Interviewer: The target is a HicB family protein from Rickettsiales, possibly one domain of it: MFNYTRGKIMKKSKNILEYRDYIAELSLDLEDNIIVGKVINTTDIISFHGKTLDEAKQAFRDVLDTYIEVAEKEGIELARPYSGKFNLRITPTLHRKLTVLAKKQNKSLNECTEELIASGLKTYLNSHNEYI

The starting binder is a 94-residue minibinder: QSEASAYFGSLFRRNPDQLRKFVIVLLQILALFKQPETYTRRQFRRLFRRHAREFPDNPVMQEFLEYAAANLDELISDVEILRRIIREALRELQ

Backbone model:
Amino acid sequence: MFNYTRGKIMKKSKNILEYRDYIAELSLDLEDNIIVGKVINTTDIISFHGKTLDEAKQAFRDVLDTYIEVAEKEGIELARPYSGKFNLRITPTLHRKLTVLAKKQNKSLNECTEELIASGLKTYLNSHNEYI
Amino acid sequence: QSEASAYFGSLFRRNPDQLRKFVIVLLQILALFKQPETYTRRQFRRLFRRHAREFPDNPVMQEFLEYAAANLDELISDVEILRRIIREALRELQ
């Protein structure tokens, strides 16, 4: 399915867990009949699994508690969770253009900017054969 | 046990650049063994393979996953085997 990304019925439901500032996205593995979780806001690859939602939630907590506890005790540098907040400084011309576009779309500046960043990242990574 | 730790110790020394990612994955596997009754042996092996796909060019990971598949019952019944392997890898990271 392509051509439909703006709030259509095909918009992905939010299956998000949060624990200790880490955010995980849940999905189904139908072959193994389990719920799979992946942490999405760190550069370390962290996943977990559960046969039920409650078990997946507990697995998420267990994995992160283990990850953090061992890292603290053994002196491993953790891949910190990214909050999605950072300071951005852009040219006055871009600031004006973003503000005008956001108003045209009846969106906040943050919403409009986030959509453009996501689109630009997708385009750049695809044309350079890169994955992140 | 201590034999597994010695074997992996040699492997870790030959592959120091891959140990951080290996340790991170092993911590996730260690957390699974807090609830060993949740999964069948087949499901554990599939979970190990899922982790391996994230690191196809990591010989430390690949060797561990072969070991874990062959020794799953021992790992489930004695989680200290896995903890010792993790400690050996951490020693080499320092």

Where do they meet?

Designer: The binder's second helix lies against a target helix bearing Asp62, Val63, Thr66, Tyr67 and Val70. Its third helix faces target strands and loops around Asp32 and His49, and its fifth reaches target Glu74 and Ile76. All structures and binding outcomes here are computed predictions, and none has been measured.

Interviewer: Take binder Arg46 to Leu. The arginine forms a salt bridge with target Asp32.

Designer: Predicted affinity is far higher, making this the running best. Leucine rests against target Asp32 and Ile34, while binder Arg49 takes over the salt bridge. The gain probably comes from covering a hydrophobic spot while keeping the acid paired.

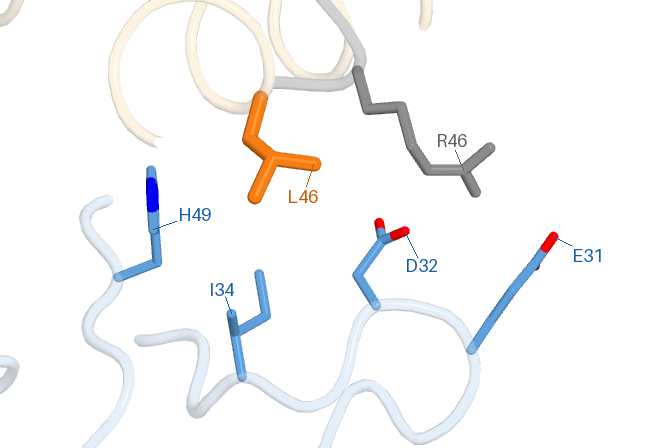
Arg46 to Leu near target Asp32, Ile34 and His49, with the old side chain gray, the new one orange and target residues blue. Dashes in these pictures mark polar contacts in a single prediction; only those that persist from model to model count as bonds in the text.

Interviewer: What about Leu27 to Met with Leu90 to Arg? Binder Leu27 touches target Tyr67 and Val70, and Leu90 touches target Glu74 and Ile76.

Designer: The variant ranks far worse. Methionine keeps its neighbours and adds target Thr66; arginine pairs with target Glu74 but leaves Ile76. Lost hydrophobic contact may matter, though either swap could be responsible.

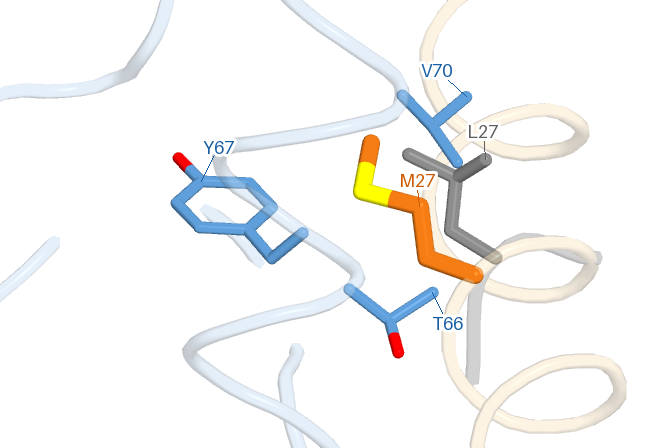
Leu27 to Met beside target Thr66, Tyr67 and Val70.

Interviewer: And Arg20 to Glu? The arginine pairs with target Asp44 and hydrogen-bonds to the backbone of target Glu77.

Designer: That scores far below the running best, and the binder has no reliable predicted placement. Glutamate can make neither interaction and would likely repel the aspartate.

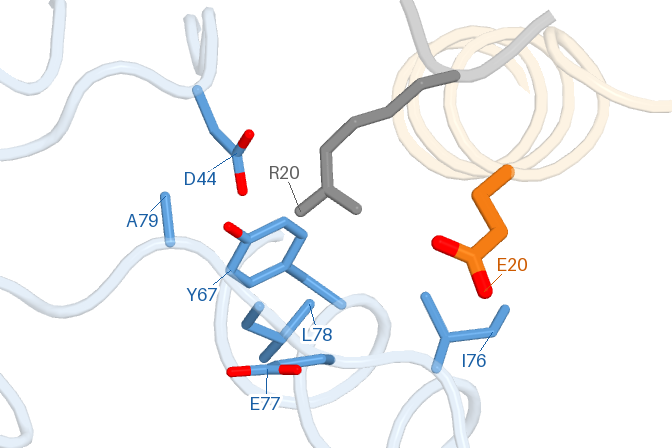
Arg20 to Glu near target Asp44 and Glu77.

Interviewer: Suppose Leu27 to Glu, at the position touching target Tyr67 and Val70.

Designer: It ranks far worse, and how the binder sits becomes uncertain. Burying a charge against those hydrophobic side chains is presumably costly.

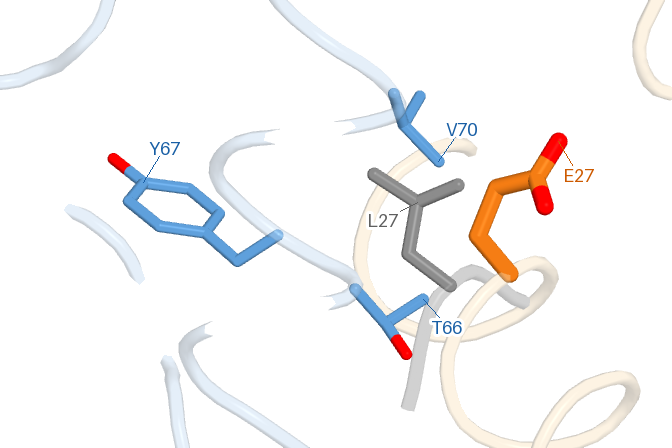
Leu27 to Glu with target Thr66, Tyr67 and Val70.

Interviewer: How does Gln28 to Asn fare? Glutamine hydrogen-bonds to the target backbone at Ile45 and Ser47, and touches target Ile46 and Val63.

Designer: Predicted affinity is much lower. Only the contact with target Ile46 survives. One carbon shorter, the amide apparently cannot reach the backbone.

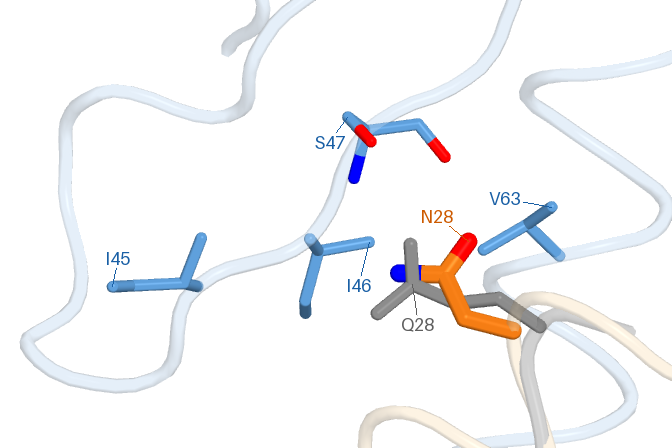
Gln28 to Asn among target Ile45, Ile46, Ser47 and Val63.

Interviewer: Consider Leu30 to Tyr with Gln35 to His. The leucine lies against target Thr66, and the glutamine grazes target Asp62.

Designer: The variant scores about level, so neither swap is kept. Tyrosine only brushes the threonine, while histidine settles against the aspartate. A loss and a gain may cancel, or both may matter little.

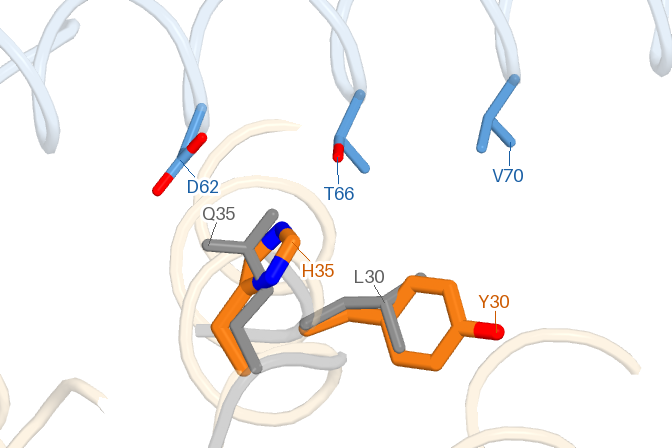
Leu30 to Tyr and Gln35 to His near target Asp62 and Thr66.

Interviewer: What happens with Ala31 to Glu? Alanine nestles against target Asp62, Val63 and Thr66.

Designer: It falls far below the running best. Glutamate hydrogen-bonds to target Thr66 but brings its negative charge close to Asp62, and neighbouring binder residues lose contacts along that helix. Repulsion and crowding are both plausible.

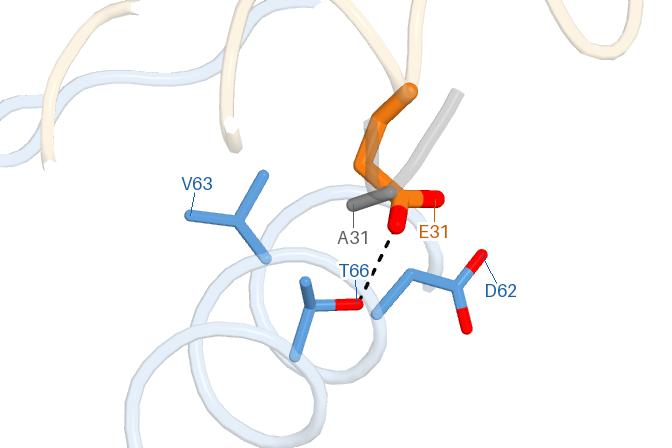
Ala31 to Glu facing target Asp62, Val63 and Thr66.

Interviewer: Then Ile24 to Val, where isoleucine touches target Asp44 and Tyr67?

Designer: Predicted affinity is essentially unchanged, and isoleucine stays. Valine keeps the aspartate contact and loses the tyrosine, which suggests this particular contact contributes little.

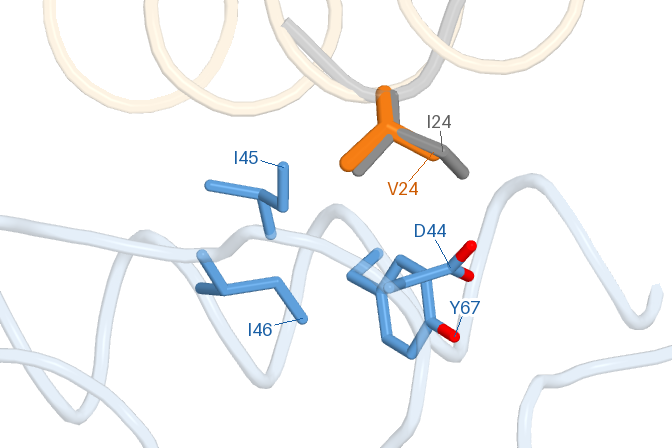
Ile24 to Val near target Asp44 and Tyr67.

Interviewer: Take Gln43 to Asn. Its link to target His49 is a hydrogen bond involving backbone.

Designer: This ranks better and joins Leu46 in the running best. Asparagine both hydrogen-bonds to the histidine and lies against it, so the shorter amide seems to suit the gap. Binder Gln28 and Lys34 also gain contacts, though two contacts elsewhere disappear.

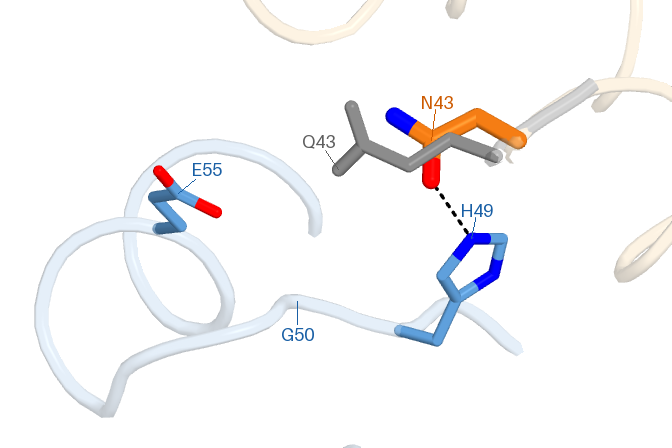
Gln43 to Asn beside target His49.

Interviewer: What of Gln94 to His? This terminal residue hydrogen-bonds to the backbone of target Glu74.

Designer: The ranking hardly moves, so glutamine remains. Histidine just skims target Glu74 and Gly75. A hydrogen bond at a mobile chain end is probably worth little.

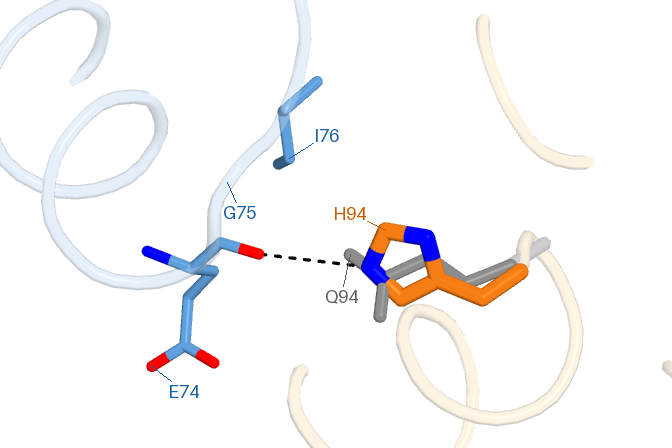
Gln94 to His near target Glu74 and Gly75.

Interviewer: And Leu27 to Gly with Leu46 to Met? The first leucine touches target Tyr67 and Val70, the second target Asp32, Ile34 and His49.

Designer: Predicted affinity is far lower, and the binder shifts position. Methionine retains all three partners, whereas glycine merely grazes target Thr66. Glycine is the likelier cause, since it removes packing and tends to destabilize helices, but the swaps are not separated.

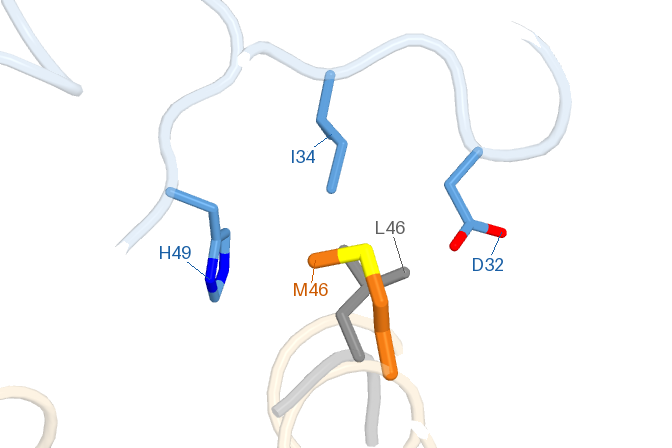
Leu46 to Met with target Asp32, Ile34 and His49.

Interviewer: How about Arg42 to Glu? Arginine hydrogen-bonds to the backbone of target Asp32.

Designer: It scores on a par with the running best and is not kept. Glutamate forms a salt bridge with target Lys51 instead, perhaps an even trade.

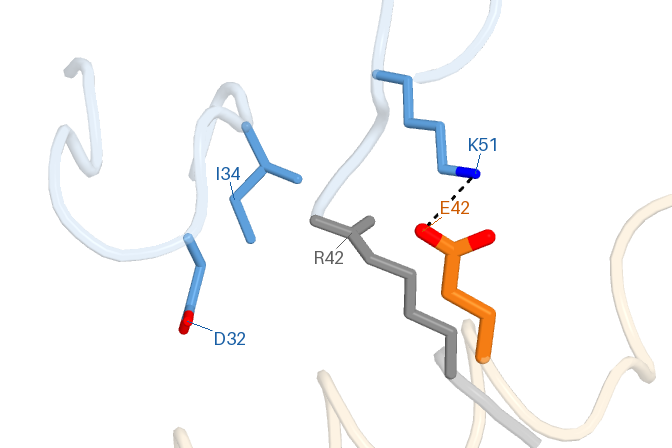
Arg42 to Glu near target Asp32 and Lys51.

Interviewer: Consider Ala31 to Leu, at the alanine facing target Asp62, Val63 and Thr66.

Designer: That ranks far worse. Leucine touches the first two but not the threonine, and binder Gln28, Leu30 and Lys34 each lose a contact. Since charged and hydrophobic replacements both fare badly, size looks like the shared problem.

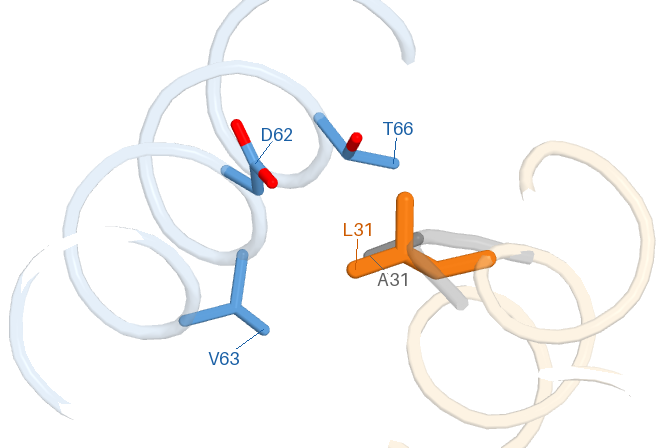
Ala31 to Leu against target Asp62, Val63 and Thr66.

Interviewer: What about Leu27 to Ile with Leu90 to Val? Leu27 meets target Tyr67 and Val70; Leu90 meets target Glu74 and Ile76.

Designer: The variant scores above the running best, and both swaps carry forward. Both positions keep their partners, and isoleucine adds target Thr66. Binder Arg87 and Gln94 gain contacts at target Glu74 and Gly75. The branched side chains may fit more snugly, but neither can be credited alone.

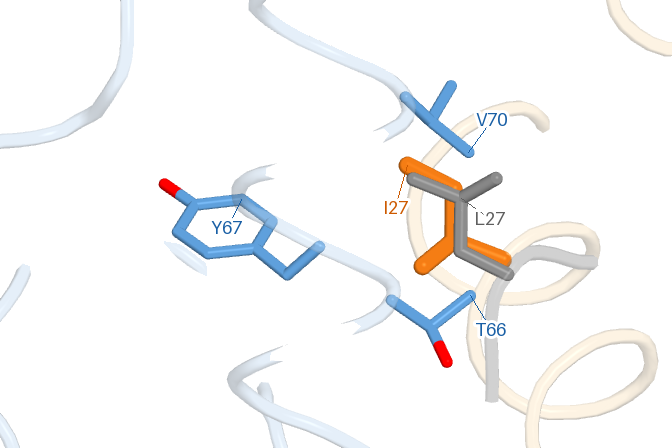
Leu27 to Ile beside target Thr66, Tyr67 and Val70.

Interviewer: Suppose Gln35 to Asn. Glutamine now touches target Gln58 and hydrogen-bonds to target Asp62.

Designer: Predicted affinity is about the same, and glutamine stays. Asparagine scarcely reaches the aspartate, so these loop contacts seem dispensable.

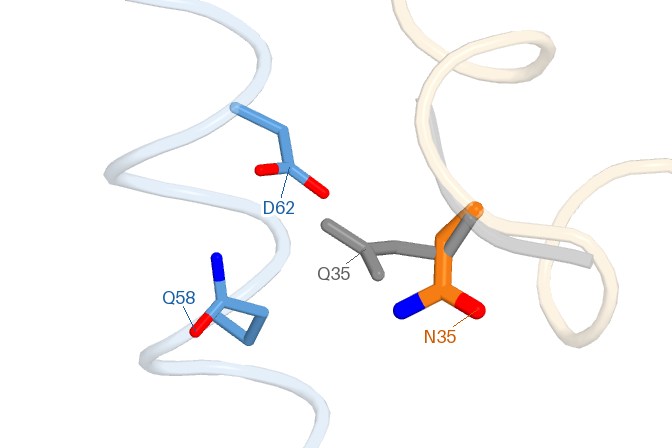
Gln35 to Asn near target Gln58 and Asp62.

Interviewer: And Ile24 to Met with Arg50 to Gln? Isoleucine touches target Asp44 and Tyr67. Arginine lies across target Val36, Ser47 and Phe48, hydrogen-bonding to Ser47 and His49.

Designer: The pair ranks worse. Methionine keeps both partners, but glutamine retains only target Val36, and binder Asn43 loses its packing against target His49. Losing the arginine's reach is the likelier explanation, though that swap is not isolated.

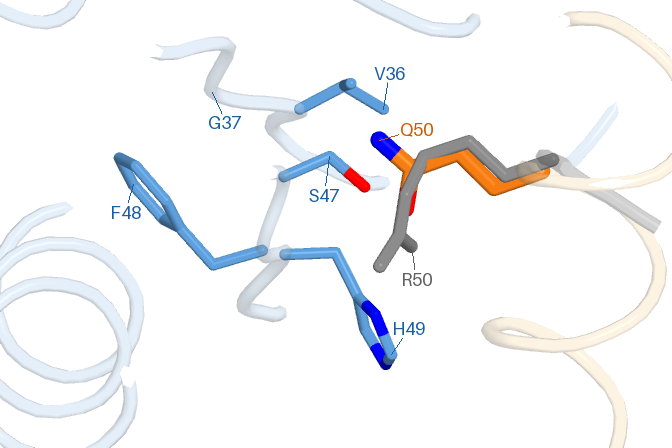
Arg50 to Gln near target Val36, Ser47, Phe48 and His49.

Interviewer: How does Lys34 to Pro fare? Lysine touches target Asp62 and forms a salt bridge with target Glu69.

Designer: It scores about level and is not adopted. Proline makes no lasting contact, and binder Gln35 loses packing too. The contacts don't explain this tolerance, though proline may disturb little at the end of a helix.

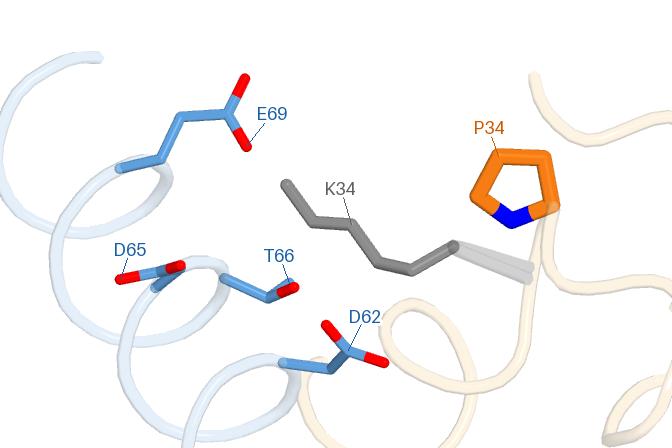
Lys34 to Pro near target Asp62 and Glu69.

Interviewer: What happens with Asn43 to Thr, where asparagine lies against target His49 and hydrogen-bonds to it?

Designer: Predicted affinity is far lower. Threonine hardly touches the histidine. With glutamine also ranking below asparagine, this position seems to need an amide at just the right distance.

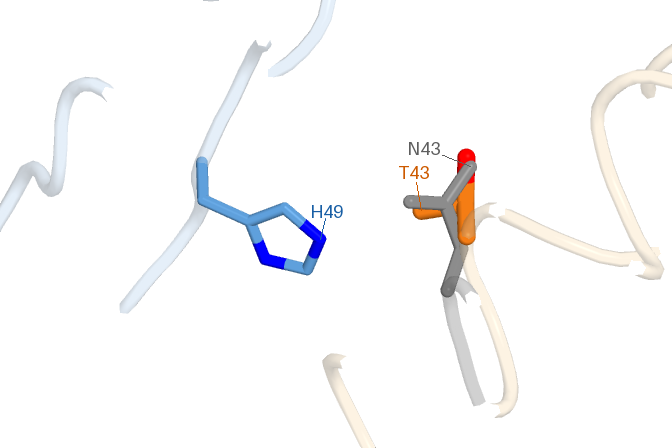
Asn43 to Thr beside target His49.

Interviewer: Which design is best overall?

Designer: The one carrying Leu27 to Ile, Gln43 to Asn, Arg46 to Leu and Leu90 to Val. It ranks far better than the start, with a confidently predicted interface.

Its sequence is: QSEASAYFGSLFRRNPDQLRKFVIVLIQILALFKQPETYTRRNFRLLFRRHAREFPDNPVMQEFLEYAAANLDELISDVEILRRIIREAVRELQ

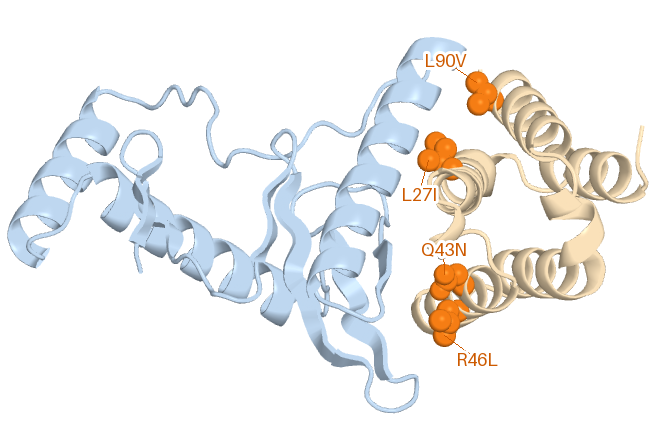
The final complex, with the target pale blue, the binder pale orange and side chains that differ from the start as orange spheres.

Interviewer: So what does this target want from a binder?

Designer: On the binder's second helix, the predictions favor Arg20 for target Asp44, a branched hydrophobic residue at 27 against target Tyr67 and Val70, Gln28 to reach the target backbone, and a small alanine at 31. On the third, they favor Asn43 at target His49, leucine at 46 against target Ile34, and probably Arg50 across the strands. Valine at 90 suits target Ile76, at least alongside Ile27.

Binder positions 24, 34, 35, 42 and 94 look more forgiving. The predictions argue against acids at 20 or 27, bulk at 31, a shorter amide at 28 and threonine at 43.